Designing a minibinder against a Pseudonocardiaceae Mce-associated membrane protein

The target, an Mce-associated membrane protein from Pseudonocardiaceae: MTAVQEELVTEDEVPVAKRPSRRWPLIGLIVLCLGLGGWFRWQATTLWDDPAAQNQALVDPSGTSQVASEIGDALGKVFSYRYDNTAQTEQAAKQVLAGDALGQYDKLFAEVRKQAPAQKLVLTTKAVLTGVSLLDGDRAQLLVFLDQSATRGDNNQSAVAPAQLTVTAQRQDGHWRITGLQPR

The starting minibinder: DDEFDEEFIEYLVEELIYRISEKLGVVFVVDEESLKYLRRLFRNLSKNFKNKEEFLEFFNAYLKAFLDEDQ

In silico complex, binder last:
């Protein structure tokens, strides 16, 4: 943890928690969700070394917009969570996640599910910038910037934190589904 | 504050998108909603810094880590 990429350099690092914040516990929860993804980021970098010659996103603007929109909306749904209506998030996850993404999502959300009832946690997530790095028929890879807002109903604290994901997607039956999720 | 006027924030948002797109070969779908959220995000982040110079140092370090070094 500390020795990892701790930004012992007390300036310029992500996260920008240079000043104390009353929202530290909420930020800690959001960072925990994204911190597991930081672990996967180290592994994902080698997967991106393939030649970019297969990226058809430059020549298919309509397809690029479609996959970006569908995946962005899907991420907003599965990473939004209400302690008092968890079935809505779980149903969305079943509809849009497939393959390895199911297990990856479960690992990311295990701690959220554990702590959300006591904290009366509400997470709202929106894809704020979506880019397509690969579009090849029914396969796609995306880089997505998310904005997550968390509110704890137990103490009325709230926090906002950005997140970045690499997403692997596949079109199945005319719809794009998420088959891989790795934090960037 | 007037140190972080809207024009400076817009410049940083556009620079973020441009540098990531160019370096990683990513085709971003950019619309008004995306730009609006990014400007708000950068404005909120800027409140943690004393001045433009410190914020710019943070911005450049973030991009360098994001683009050149994944951990």
């Amino acid at each position: 943890m500390t020795a990892v990429q701790e930004e012992l350099v007390t300036e310029d690092e992500v996260p920008v928690a240079k000043r104390p914040s009353r929202r530290w516990p909420l930020i800690g929860l959001i960072v925990l969700c994204l911190g597991l993804g930081g672990w996967f980021r180290w592994q994902a970098t080698t997967l991106w070394d393939d030649p970019a010659a297969q990226n058809q996103a430059l020549v298919d603007p309509s397809g690029t917009s479609q996959v970006a929109s569908e995946i962005g909306d899907a991420l907003g749904k599965v990473f939004s969570y209400r302690y008092d209506n968890t079935a809505q998030t779980e149903q969305a996850a079943k509809q849009v996640l497939a393959g390895d993404a199911l297990g990856q999502y479960d690992k990311l959300f295990a701690e959220v599910r554990k702590q959300a009832p006591a904290q009366k946690l509400v997470l709202t997530t929106k894809a704020v910038l979506t880019g397509v790095s690969l579009l090849d028929g029914d396969r796609a890879q995306l880089l997505v910037f998310l904005d997550q807002s968390a509110t704890r109903g137990d103490n009325n604290q709230s926090a906002v934190a950005p997140a970045q994901l690499t997403v692997t997607a596949q079109r199945q039956d005319g719809h794009w589904r998420i088959t891989g999720l790795q934090p960037r | 504050d007037d140190e972080f006027d809207e024009e400076f924030i817009e410049y940083l948002v556009e620079e973020l998108i441009y540098r990531i797109s160019e370096k990683l070969g990513v085709v971003f779908v950019v619309d008004e909603e995306s730009l609006k959220y990014l400007r708000r995000l950068f404005r909120n982040l800027s409140k943690n810094f004393k001045n433009k110079e410190e914020f710019l140092e943070f911005f450049n370090a973030y991009l360098k880590a994001f683009l050149d070094e994944d951990q």

Every structure and binding effect described here was computed, not measured.

The first variant, Val29Ile + Gln71Arg, left predicted affinity about the same. Like valine, the binder's loop residue Ile29 touched target Ala68 and hydrogen-bonded to target Thr130 through its backbone, an interaction that needs no particular side chain. Position 71 stayed free of lasting contacts. The starting design remained the incumbent.

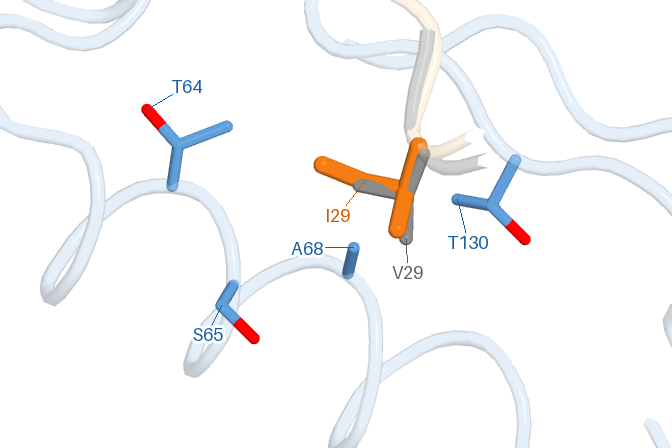
Val29Ile near target Thr64, Ser65, Ala68 and Thr130, with the old side chain gray, the new one orange and target residues blue. Dashes in these pictures mark polar contacts in a single prediction; a bond that most other predictions lack is treated as absent in the text.

Val26Tyr + Phe28Trp was expected to reduce affinity sharply. In the same binder loop, Val26 had rested on target Gly131 and Ser133, and Phe28 on target Leu129, Thr130, Gly131 and Phe145. The variant could not be placed reliably, perhaps because a loop lying so close to a target strand had no room for one or both larger rings.

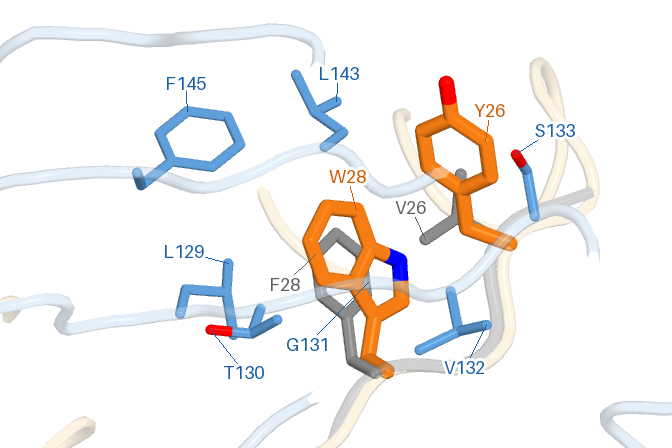
Val26Tyr + Phe28Trp with target Leu129 through Ser133, Leu143 and Phe145.

With Asp70Leu, predicted affinity was lower. The aspartate, in the binder's third helix, had no steady partner, whereas leucine reached target Arg184 as the binder repositioned. That added contact did not explain the decline.

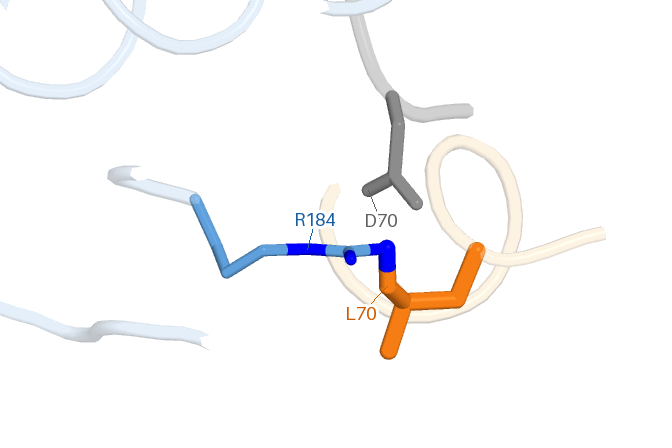
Asp70Leu beside target Arg184, with the old binder overlaid on the new pose.

Leu24Tyr + Gln71Leu also lowered predicted affinity. Leu24, in the first helix, had grazed target Leu143 and Arg184, and tyrosine kept neither contact. Leu71 brushed those residues and target Thr166, apparently too lightly to compensate.

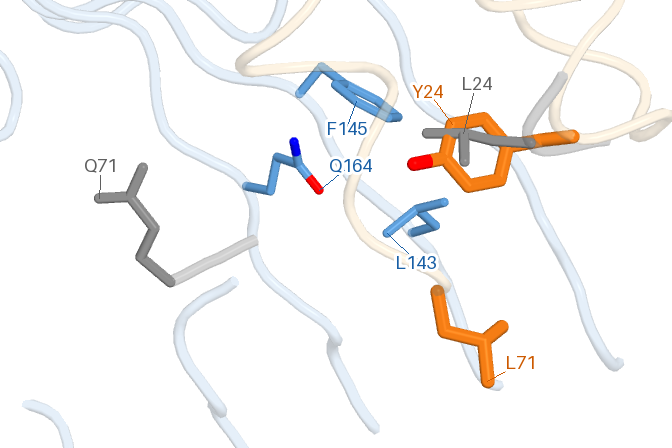
Leu24Tyr + Gln71Leu near target Leu143, Phe145 and Gln164, with the old binder overlaid on the new pose.

Predicted affinity fell steeply with Ser34Trp, and no dependable binding arrangement emerged. Ser34, in the second helix, had hydrogen-bonded to the backbone of target Val128. Tryptophan removed the hydroxyl and probably crowded the strand.

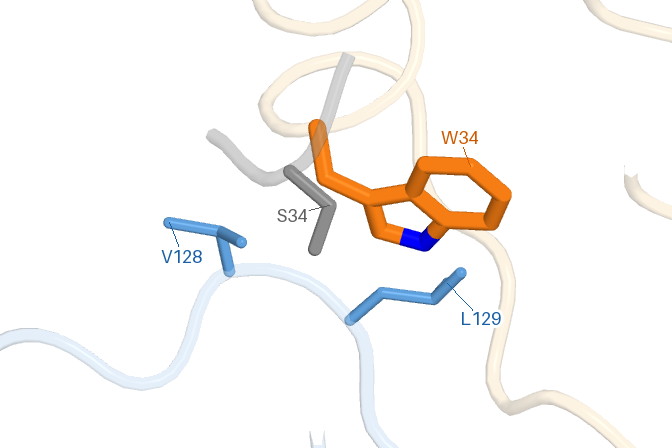
Ser34Trp beside target Val128 and Leu129.

Phe66Asp was expected to reduce affinity greatly. From the third helix, Phe66 had nestled against target Leu143, Phe145, Gln164 and Arg184. The aspartate variant found no convincing placement, plausibly because a short, charged side chain suited this partly hydrophobic patch poorly.

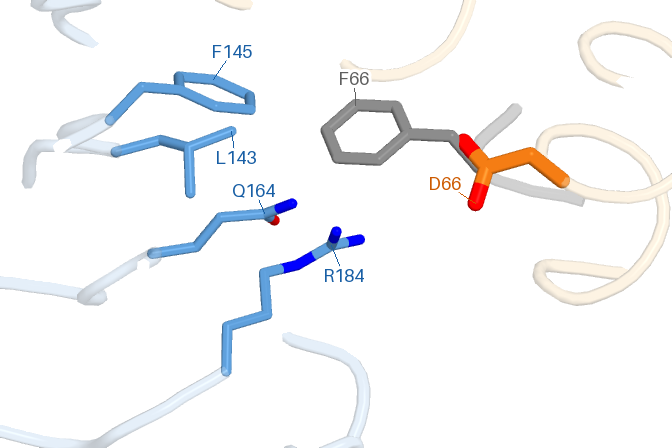
Phe66Asp with target Leu143, Phe145, Gln164 and Arg184.

Phe58Leu + Ala61Ile made little difference to predicted affinity. Phe58 had touched target Val16, but neither new third-helix residue engaged the target, suggesting that this contact was dispensable. The starting design was still the incumbent.

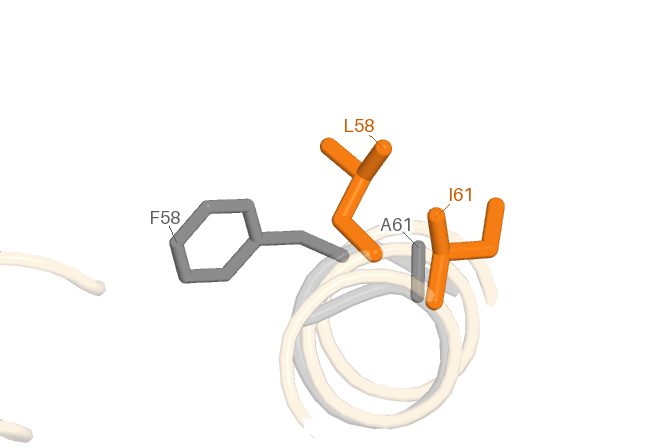
Phe58Leu + Ala61Ile, with the old binder overlaid on the new pose and no target residue close enough to draw.

Glu69Asp + Asp70Phe was expected to enhance affinity, and it became the incumbent. Neither original residue had held a lasting contact. After the binder shifted, Asp69 formed salt bridges with target Arg41 and Arg184, while Phe70 lay against target Trp48 and Arg184. A flat aromatic ring is a natural partner for both tryptophan and arginine, although this variant could not separate the two substitutions' contributions.

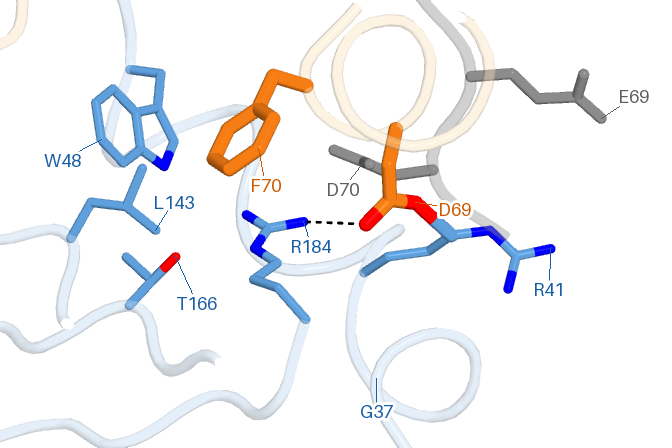
Glu69Asp + Asp70Phe among target Gly37, Arg41, Trp48, Leu143, Thr166 and Arg184, with the old binder overlaid on the new pose.

Against this incumbent, Phe28Tyr + Phe70Asn had much lower predicted affinity and no trustworthy pose. It added a hydroxyl to the ring facing target Leu129 and Phe145 and removed the ring beside target Trp48 and Arg184. Either change could have been responsible.

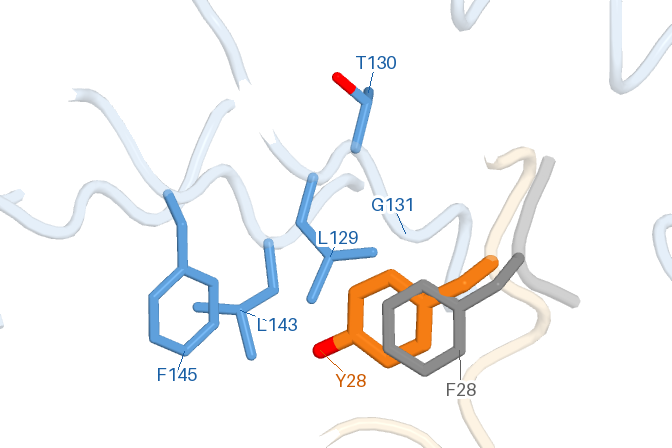
Phe28Tyr with target Leu129, Thr130, Gly131, Leu143 and Phe145.

Leu24Phe + Val30Tyr brought a large drop in predicted affinity, with the binder's placement left uncertain. Leu24 had only skimmed target Trp48, Ser133 and Leu143, and the loop residue Val30 had grazed target Leu129. Such light contacts did not necessarily mean there was space for rings.

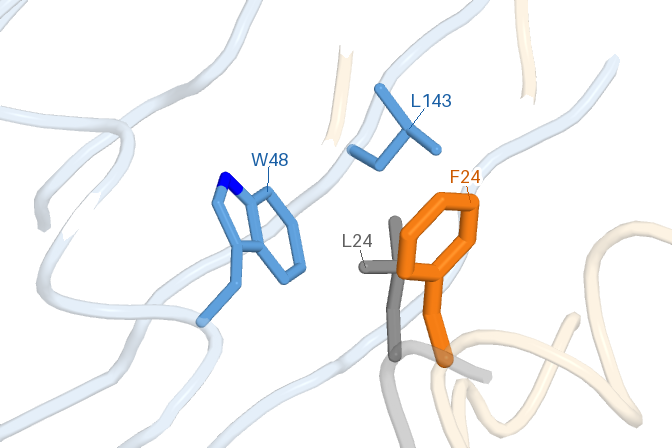
Leu24Phe near target Trp48 and Leu143.

For Leu24Ile + Asp69Glu, predicted affinity was far lower. Ile24 lost leucine's light contacts, and Glu69 merely brushed target Arg184, forming neither of aspartate's salt bridges despite having the same charge. The binder moved, its Val29 reaching target Thr64 and its Leu41 leaving target Pro162. Side-chain geometry probably mattered at one or both substituted positions.

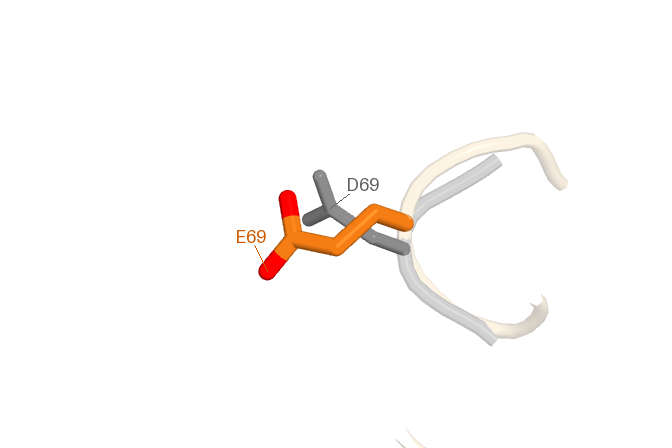
Asp69Glu, with the old binder overlaid on the new pose and no target residue close enough to draw.

Val30Thr + Phe70Val was expected to reduce affinity substantially. Thr30 grazed target Leu129 just as valine had. Val70 kept contact with target Arg184 but not Trp48, and binder Asp69 lost its salt bridge to Arg184, making position 70 the likelier cause.

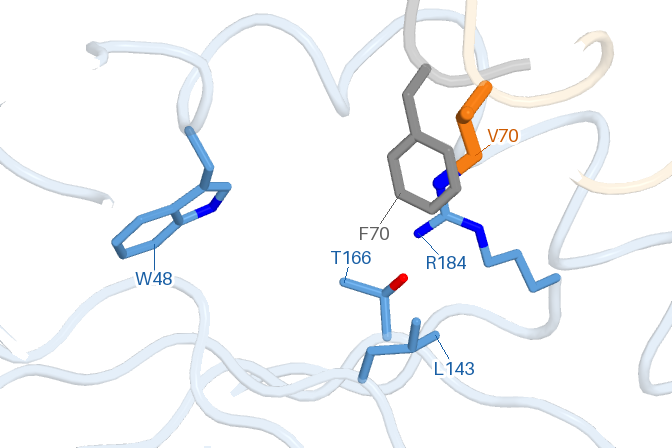
Phe70Val with target Trp48, Leu143, Thr166 and Arg184.

On its own, Phe70Leu lowered predicted affinity markedly. Leucine held neither target Trp48 nor Arg184. The binder also lost Asp69's salt bridge to Arg184, Tyr62's hydrogen bond to target Gln164 and Leu41's contact with target Pro162. The ring seemed to steady the surrounding interface in a way that hydrophobicity alone could not.

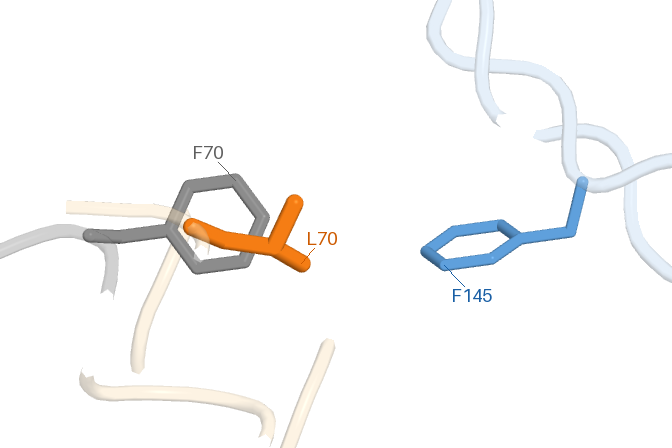
Phe70Leu with target Phe145, the old binder overlaid on the new pose.

Tyr37Arg + Phe66Leu gave lower predicted affinity. In the second helix, Tyr37 had touched target Val128 and hydrogen-bonded to target Asp147. Arginine kept only Val128, forming no salt bridge with the aspartate. Leu66 retained target Gln164 but exchanged Leu143 for Phe145. Binder Ser34 also lost its hydrogen bond, and new contacts from binder Leu16, Leu41 and Leu45 apparently did not make up for the losses.

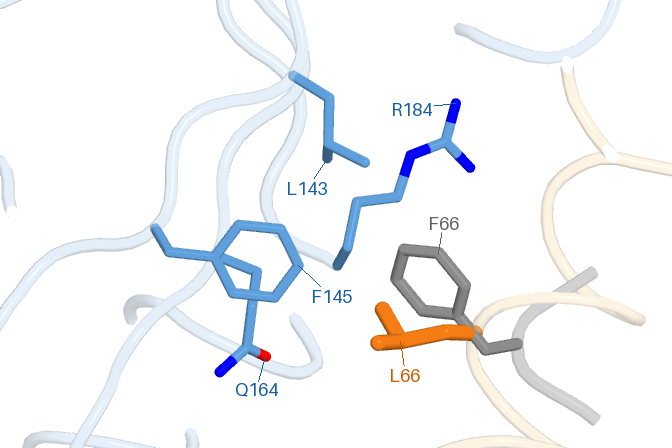
Phe66Leu among target Leu143, Phe145, Gln164 and Arg184.

Leu38Phe was expected to enhance affinity greatly, and it took over as the incumbent. In the second helix, leucine had made only glancing contact with target Leu129, whereas phenylalanine settled against target Val128, Leu129 and Phe145. The larger ring probably covered a hydrophobic patch that leucine had left underfilled. The gain came even though the binder shifted and its Leu41 left target Pro162.

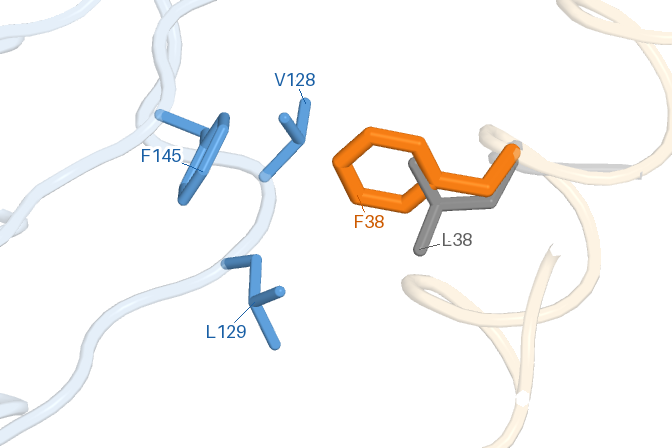
Leu38Phe with target Val128, Leu129 and Phe145, the old binder overlaid on the new pose.

Asn44His left predicted affinity essentially unchanged and was not kept. Asn44, in the second helix, had touched target Asp12, while histidine found no steady partner, so that contact appeared to matter little.

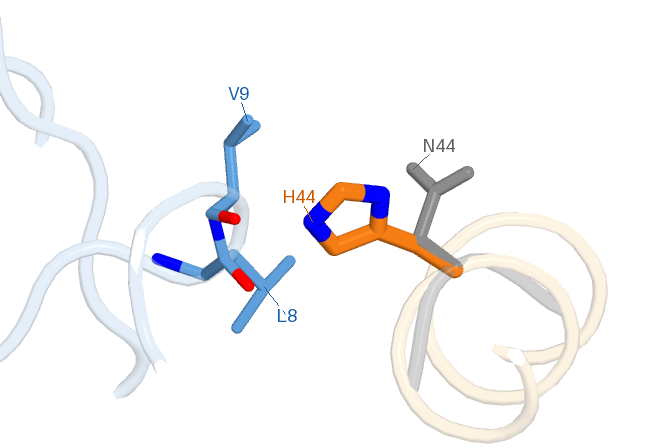
Asn44His near target Leu8 and Val9, with the old binder overlaid on the new pose.

The best design overall carried Leu38Phe + Glu69Asp + Asp70Phe, with a confidently modelled interface and much higher predicted affinity than the starting design.

Its sequence: DDEFDEEFIEYLVEELIYRISEKLGVVFVVDEESLKYFRRLFRNLSKNFKNKEEFLEFFNAYLKAFLDDFQ

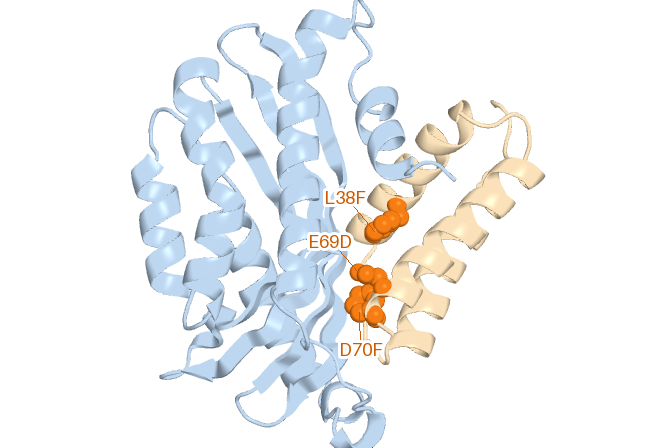
The final complex, with the target pale blue, the binder pale orange and side chains that differ from the start as orange spheres.

For this target, the predictions favored a binder loop lying close along a target strand, with the backbones of binder Val27 and Val29 hydrogen-bonded to target Val132 and Thr130. Beside it, binder Phe28 and Phe38 covered the hydrophobic surface of target Leu129 and Phe145. The binder's small Ser34 bonded to the backbone of target Val128, and its Tyr37 to target Asp147. In the third helix, the predictions favored Phe66 against target Leu143 and Gln164, the short, acidic Asp69 paired with target Arg184, and the aromatic Phe70 against target Trp48 and Arg184.

They disfavored tryptophan at binder position 34, aspartate at 66, and aliphatic side chains in place of Phe70. Larger residues at 24, 26, 28 and 30 also appeared only in variants with lower predicted affinity, though always alongside another substitution. Added bulk was most clearly rewarded at position 38, where a ring could reach more of the target's hydrophobic surface.